Substitutions in a nanobody against ribosomal protein mL53

The surface covered by this nanobody on mL53, a mitochondrial large ribosomal subunit protein from Saccharomycetales, consisted of a beta strand and the helices beside it. It offered backbone hydrogen-bonding groups and hydrophobic side chains, bordered by charged residues.

Target: MITKYFTSAIVRMPPAGHAAKLARVFLAQIPPRQRTDIDVQFKLLNPTETAVPEIKVKFKDGTLLDVDPLTTSTREMVETFDRHSRKLQVEDALKE

Starting nanobody: EVQLVESGGGLVQPGGSLRLSCAASGRTDGIVFEAWFRQAPGQEREFVAGIIVIFGITLYADSVRGRFTNSRDNSKNTLYLQMNSLRAEDTAVYYCAASEEAIYGKNPRPDVGYYWGQGTLVTVSS

Predicted starting complex, target first:
């Protein structure tokens, strides 16, 4: 997962299930050196909350992308965020 | 309520090692993030290391990466900080912190909702 262009992330998930597994993979795939460079808000949803699971990323260009952690596979999540990261990577190369 | 008690501070020579402990008690089932902060005289409290409790995902400030190891014993509800290759600039009061919502990064939120220990002094001196 290309995380160079992330500025912030919101991660909300139940304590178990597919959404929790996807959230774990998302957080773990941020390289250790970048974990303190990205503003992360992480919350466990309790059974009485009406809030839905969420993984949302803000990019350096201000773009907000999210995935539905209940239905999105790991591959689909990575492809979704990487598509925008690659766009920004090309734009950086053209600035030279 | 959550209570945090740090221990293991002391005087150590440069290049030495020290292990801090933070025992958590009370209603800890909602805690999702645990961290070490430190404060030197005349300085603001700064982040040292953190852990996302349910995943064991660790975070380190750049100044301590490779020298300090944050870990947790879930059976004892105890957070550890192994500090190696200690330097004079590591001299500070070290605080254990716990939160029900993990908020971390380059521009951390105010420490609203953190539970704090009383601190343990670490002195690195010849």
């Amino acid at each position: 997962m290309i995380t160079k262009y992330f500025t912030s992330a919101i991660v909300r998930m139940p304590p178990a299930g597919h959404a929790a597994k996807l959230a774990r993979v998302f957080l773990a795939q941020i390289p250790p050196r970048q974990r303190t460079d990205i503003d992360v808000q992480f919350k466990l949803l309790n059974p009485t909350e009406t809030a839905v699971p969420e993984i949302k990323v803000k990019f350096k260009d201000g773009t907000l992308l999210d995935v539905d952690p209940l239905t999105t596979s790991t591959r689909e999540m990575v492809e979704t965020f990487d598509r925008h990261s690659r766009k920004l990577q090309v734009e950086d190369a053209l600035k030279e | 309520e959550v209570q945090l008690v740090e221990s293991g501070g002391g005087l150590v020579q440069p290049g030495g090692s020290l292990r801090l402990s933070c025992a958590a008690s009370g209603r800890t089932d909602g805690i999702v993030f645990e961290a070490w902060f430190r404060q030197a005289p005349g300085q603001e409290r700064e982040f040292v290391a953190g852990i996302i409790v349910i995943f064991g995902i660790t975070l380190y400030a750049d100044s301590v990466r490779g020298r300090f190891t944050n870990s947790r014993d879930n059976s004892k509800n105890t957070l550890y900080l192994q500090m190696n290759s200690l330097r004079a600039e590591d001299t500070a009061v070290y605080y254990c912190a716990a939160s029900e919502e993990a908020i971390y990064g380059k521009n951390p939120r105010p420490d609203v909702g953190y539970y704090w220990g009383q601190g343990t002094l670490v002195t690195v001196s010849s």

Numbering is sequential along each chain and follows no antibody scheme. All structures and binding effects here were computed, and none was measured.

At the start, the binder's CDR3 residues A102, Y104 and K106 made backbone-to-backbone hydrogen bonds with target F42, V40 and T36, respectively. Binder V32 in CDR1 and I52, I54 and F55 in CDR2 gathered around target F42, while binder I57 and L59 lay against the helices. Each round modified the best design so far, the incumbent, and substitutions were carried forward only where stated.

1. The K106R variant, modelled with the target, seemed to bind about as well as the starting design. Arginine preserved the lysine's contacts, adding a salt bridge to target D39 and a hydrogen bond to the backbone of target D37. Its guanidinium group suited these acidic neighbours, but the extra polar contacts brought no evident benefit.

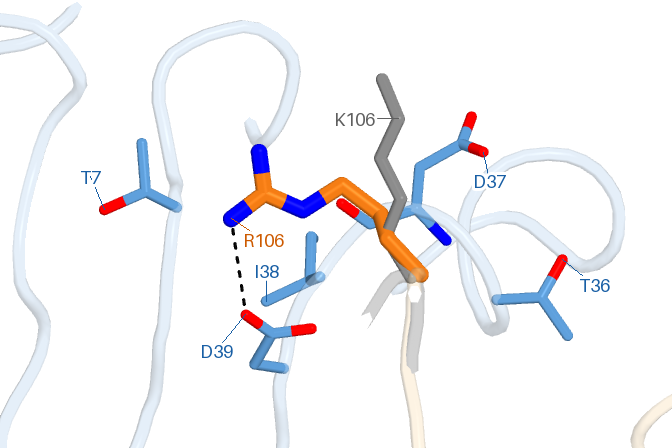
K106R is shown near target T36, D37 and D39, with the old side chain gray, the new one orange and target residues blue. The close-ups each come from a single predicted structure, whose polar contacts are dashed; the description keeps to bonds found in a majority of the models.

2. Given A102Y+K106A, the binder was predicted to bind far worse. Binder A102 had rested against target F42, and K106 against target D37, but the variant could not be placed reliably. Tyrosine may have crowded the paired backbones, although losing the lysine could also have mattered.

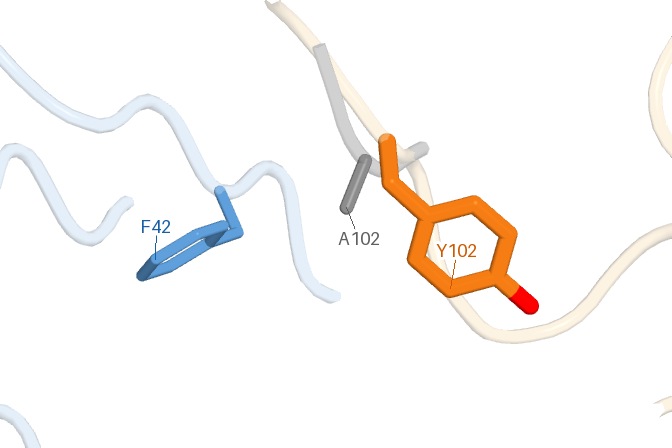
A102Y is shown beside target F42.

3. The I103V+P108A variant's predicted affinity increased, and it became the incumbent. Valine, like isoleucine, only grazed target V40 and Q41, while alanine brushed target D39 where proline had made no steady contact. Binder K106 gained a salt bridge to target D37, so the pair may have let CDR3 settle more favorably.

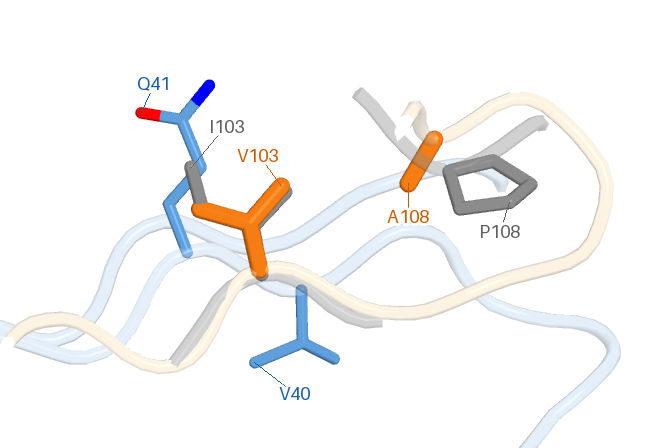
I103V+P108A is shown with target V40 and Q41.

4. It seemed from the model that I54V+K106R+N107R left affinity lower. Shortening binder I54 kept its contact with target F42 but lost target P15 and L44. Binder R107 gained a salt bridge to target D39, whereas R106 lacked the lysine's bridge and packing with target D37. The new charge pair apparently did not cover the losses.

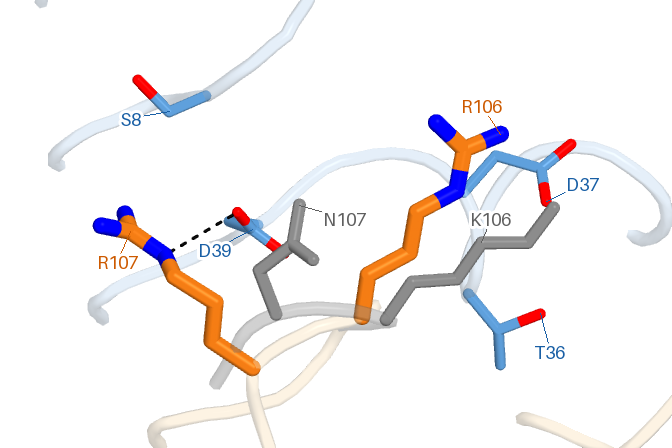
K106R and N107R appear with target S8, T36, D37 and D39.

5. In the I57R+K106H variant, the binder's computed hold was much weaker. Binder I57 had nestled against target L27, A28 and R35, and K106 had paired with target D37. No dependable pose emerged. Arginine plausibly clashed with a partly hydrophobic, already positive patch, and mostly neutral histidine would be a poor partner for aspartate.

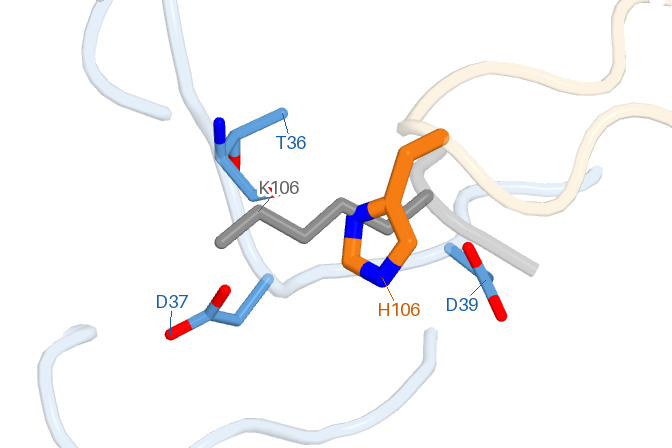
K106H is shown with target T36, D37 and D39.

6. Incorporating A102E+Y104N was predicted to reduce affinity sharply. The original residues had paired with the strand and packed against target F42 and V40; the variant had no convincing placement. Polar side chains probably served these hydrophobic neighbours poorly.

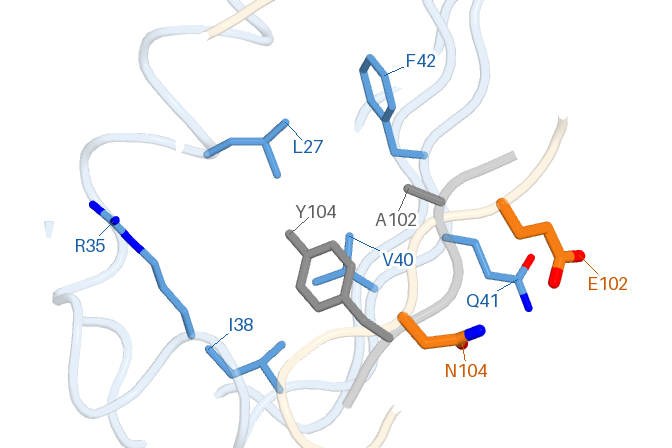
A102E+Y104N is laid onto the earlier design's pose, near target L27, R35, V40 and F42.

7. The modelled V103M+Y104M+K106W variant was seemingly a far weaker binder. It gave up the aromatic ring against target V40 and the charge facing target D37, and lengthened the side chain at the lightly engaged position 103. Its pose was too uncertain to show which change mattered.

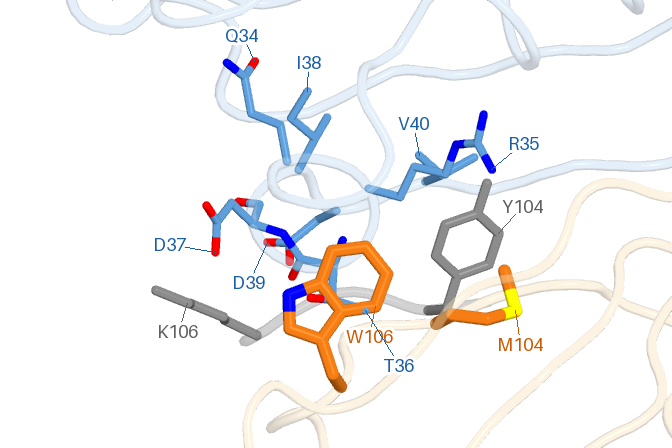
K106W and Y104M are laid onto the earlier design's pose, beside target Q34 through V40.

8. With F55Y+Y104E, the binder was expected to bind much worse. Binder F55 had sat among target M13, R24, L27 and F42. The variant adopted a different pose, with Y55 against target A28 and E104 lacking any steady contact, including the former pairing with target V40. Added polarity at either hydrophobic site could have displaced it.

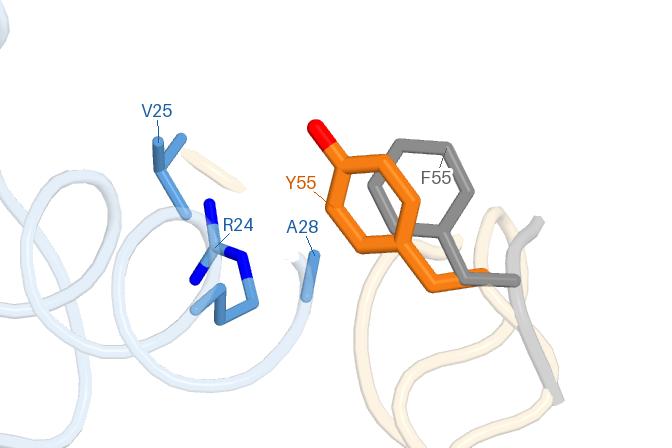
F55Y appears near target R24, V25 and A28, with the old binder laid onto the new pose.

9. The S99G variant's computed affinity rose, making it the incumbent. Neither serine nor glycine touched the target steadily. Elsewhere, binder E101 gained packing against target K43, and binder L59 lost contact with target T36. Glycine's backbone freedom may have helped CDR3 adjust, though the contacts did not establish this.

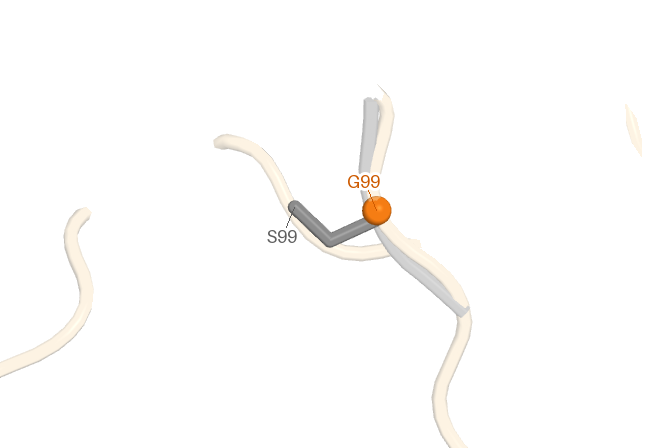
S99G is shown with no target residue close enough to draw.

10. In the prediction, A102Q+Y104L appeared to leave affinity far lower. The incumbent's contacts with target F42 and V40 gave way to an unresolved pose. Leucine remained hydrophobic but lacked the flat ring, and glutamine may have been too large for the alanine's place.

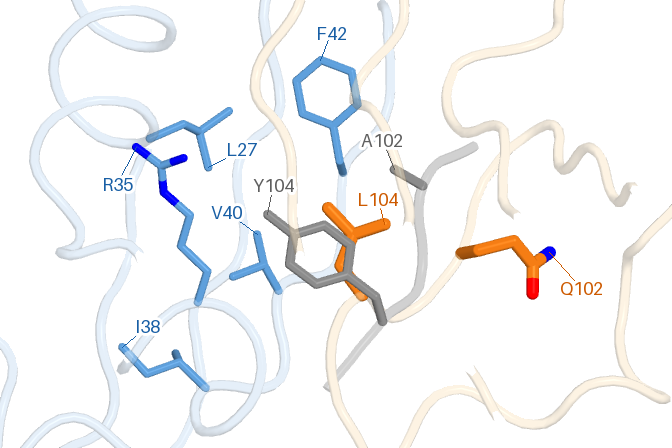
A102Q+Y104L is shown with target L27, R35, I38, V40 and F42.

11. In the F55W+Y104F+N107A variant, the modelled hold was much weaker. Tryptophan added target M13 and A23 to its neighbours, F104 kept the pairing with target V40, and A107 kept a backbone hydrogen bond to target D39. However, binder F47 lost target T36 and binder I54 lost target L44. The bulky indole may have disturbed the fit, or the missing tyrosine hydroxyl may have mattered.

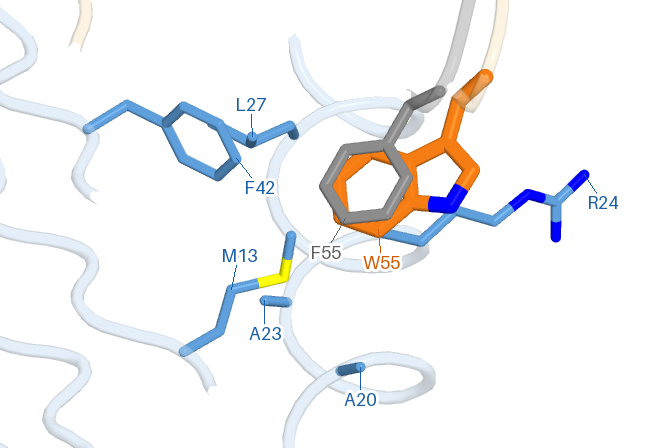
F55W is shown among target M13, A23, R24, L27 and F42.

12. Introducing V32L+I54Y+K106R reduced predicted affinity. Binder L32 still touched target F42 and L44, but Y54 exchanged target L44 for M13 and P15, hydrogen bonding to that proline's backbone. Binder R106 retained the salt bridge to target D37 without the packing. The new contacts apparently did not compensate.

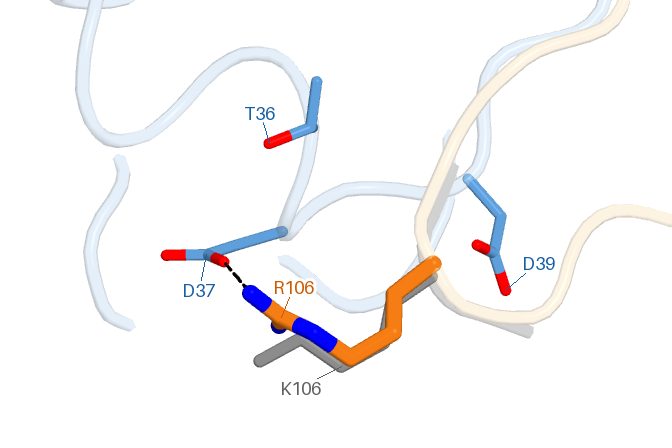
K106R appears beside target T36, D37 and D39.

13. Modelled in the complex, I52Y+I54V+F55Q looked like a far weaker binder. Binder Y52 reached target L27 as well as F42, but V54 lost target L44, and Q55 kept only target R24, releasing L27 and F42. Thinning the hydrophobic cover supplied by CDR2 was a likely cause.

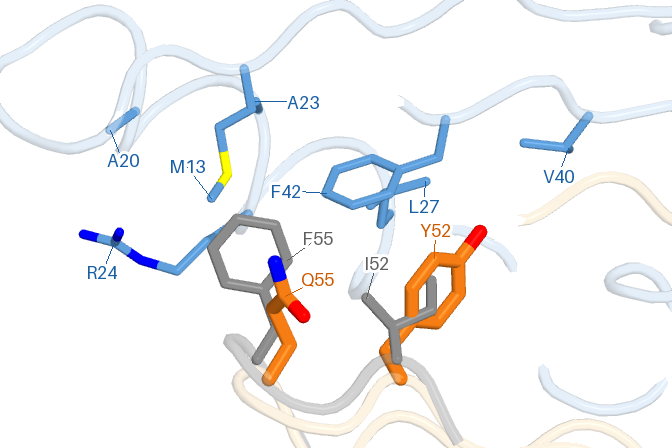
F55Q and I52Y are shown near target R24, L27, V40 and F42.

14. Given E101I+Y104L+A108Y, the binder was computed to bind far worse. Binder I101 and L104 preserved the contacts with target K43 and V40, respectively. However, Y108 lost the alanine's contacts with target D39, and binder K106 and N107 lost their backbone hydrogen bonds to it. This suggested that the loop no longer cradled the aspartate.

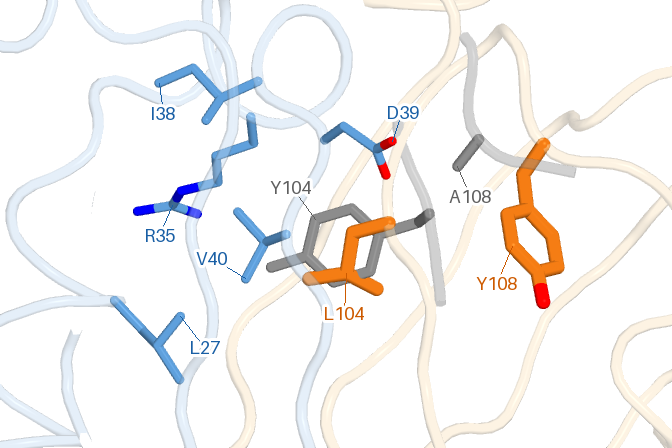
Y104L and A108Y appear with target L27, R35, I38, D39 and V40.

15. The Y104F+A108G variant's predicted affinity fell steeply. Phenylalanine kept the contacts with target V40, glycine lost those with target D39, and binder I54 shifted from target L44 to M13. Either the missing hydroxyl or a looser loop could have contributed, but these modest changes did not readily explain so large a drop.

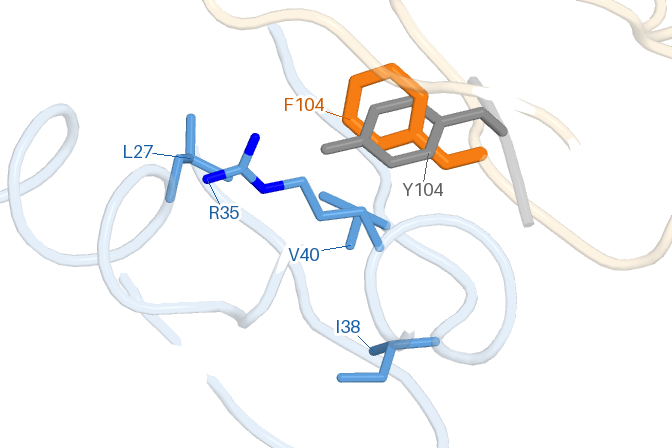
Y104F is shown with target L27, R35, I38 and V40.

16. The model suggested that F55M+E101F+V112K left affinity higher, and this became the incumbent. Binder M55 still touched target R24, L27 and F42, F101 still lay against target K43, and position 112 remained without steady contact. The backbones of binder I54 and Y60 gained hydrogen bonds to target R24 and T36, respectively. Flexible methionine may have let CDR2 seat better, and phenylalanine may have suited the lysine's aliphatic stem, but no substitution was tested alone.

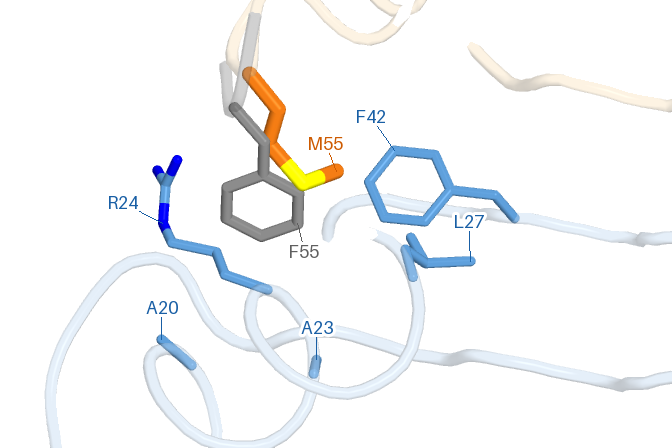
F55M is shown among target A20, A23, R24, L27 and F42.

17. With F101W+Y104E+N107L, the predicted hold was far weaker. The replaced residues had engaged target K43, V40 and D39, respectively, and no trustworthy pose remained. Glutamate probably suited the hydrophobic site badly, and leucine could not reproduce the asparagine's side-chain hydrogen bond.

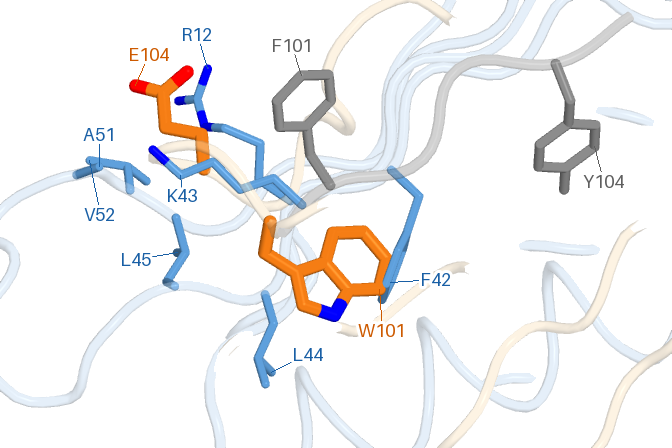
F101W and Y104E are laid onto the earlier design's pose, with target F42, K43 and L44 among the residues drawn.

18. Incorporating L59S+Y104E greatly reduced computed affinity. The binder moved to another pose: position 59 left target R35 for F42, and position 104 left target V40 and merely skimmed K21. As in round 8, glutamate at 104 accompanied the loss of that position's strand pairing.

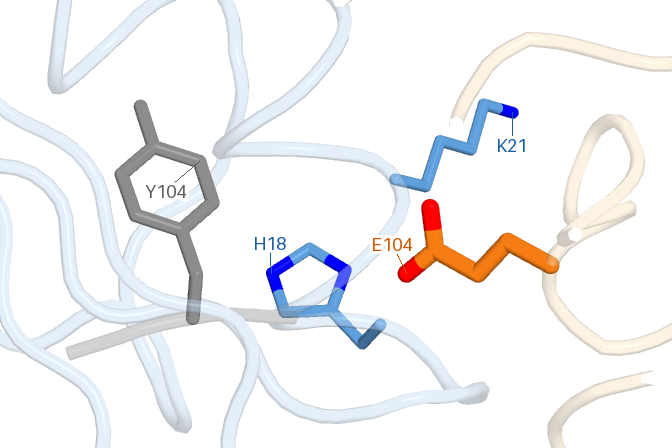
Y104E appears near target H18 and K21, with the old binder laid onto the new pose.

19. The L59I+A102I variant was, as modelled, a much weaker binder. Binder L59 had leaned on target R35 and A102 on target F42, but the variant's placement was uncertain. Both replacements were hydrophobic, which pointed to shape, perhaps a branched side chain crowding position 102.

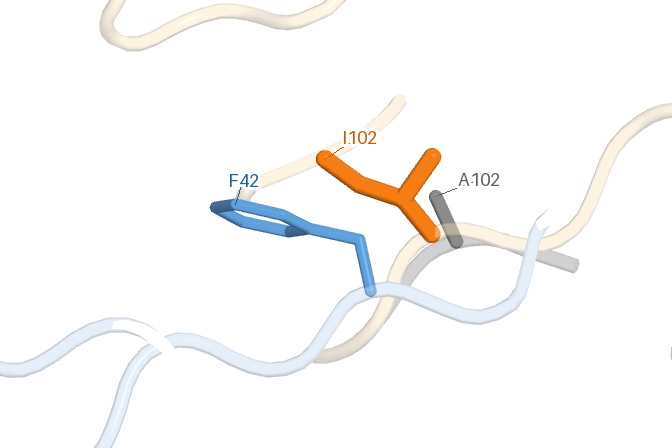
A102I is shown beside target F42.

The best design came from round 16 and carried F55M+S99G+E101F+I103V+P108A+V112K. It was predicted to bind far better than the start, with a confidently modelled interface.

Final nanobody: EVQLVESGGGLVQPGGSLRLSCAASGRTDGIVFEAWFRQAPGQEREFVAGIIVIMGITLYADSVRGRFTNSRDNSKNTLYLQMNSLRAEDTAVYYCAAGEFAVYGKNARPDKGYYWGQGTLVTVSS

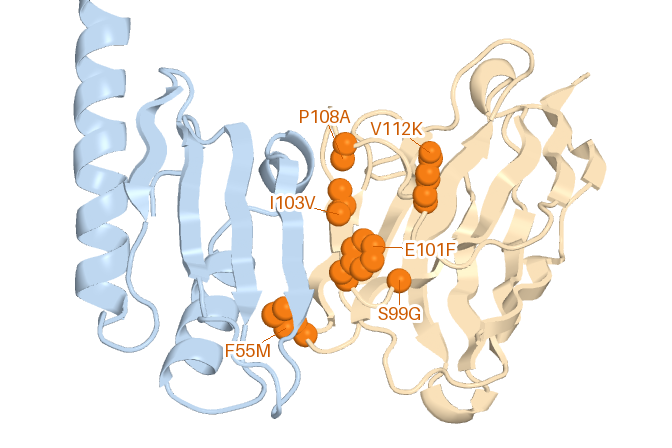
The final complex shows the target in pale blue and the binder in pale orange, with side chains that differ from the start as orange spheres.

The predictions favored a CDR3 whose backbone paired with target F42, V40 and T36 through binder positions 102, 104 and 106. Small alanine at 102 and tyrosine at 104 looked safest: every variant replacing either fared far worse, although each carried other substitutions too. A positive residue suited 106, near target D37 and D39, with arginine offering no advantage over lysine, while binder N107 supplied hydrogen bonds to target D39.

They also favored hydrophobic side chains at binder 32, 52, 54, 55 and 57, covering target L27, F42 and L44, with methionine or phenylalanine at 55. Gains came with smaller residues around the CDR3 contacts (G99, and V103 with A108) and with M55, F101 and K112 together. The combinations to avoid in these models included those that enlarged 102, put polar or charged groups into the hydrophobic patch, or loosened the loop around target D39.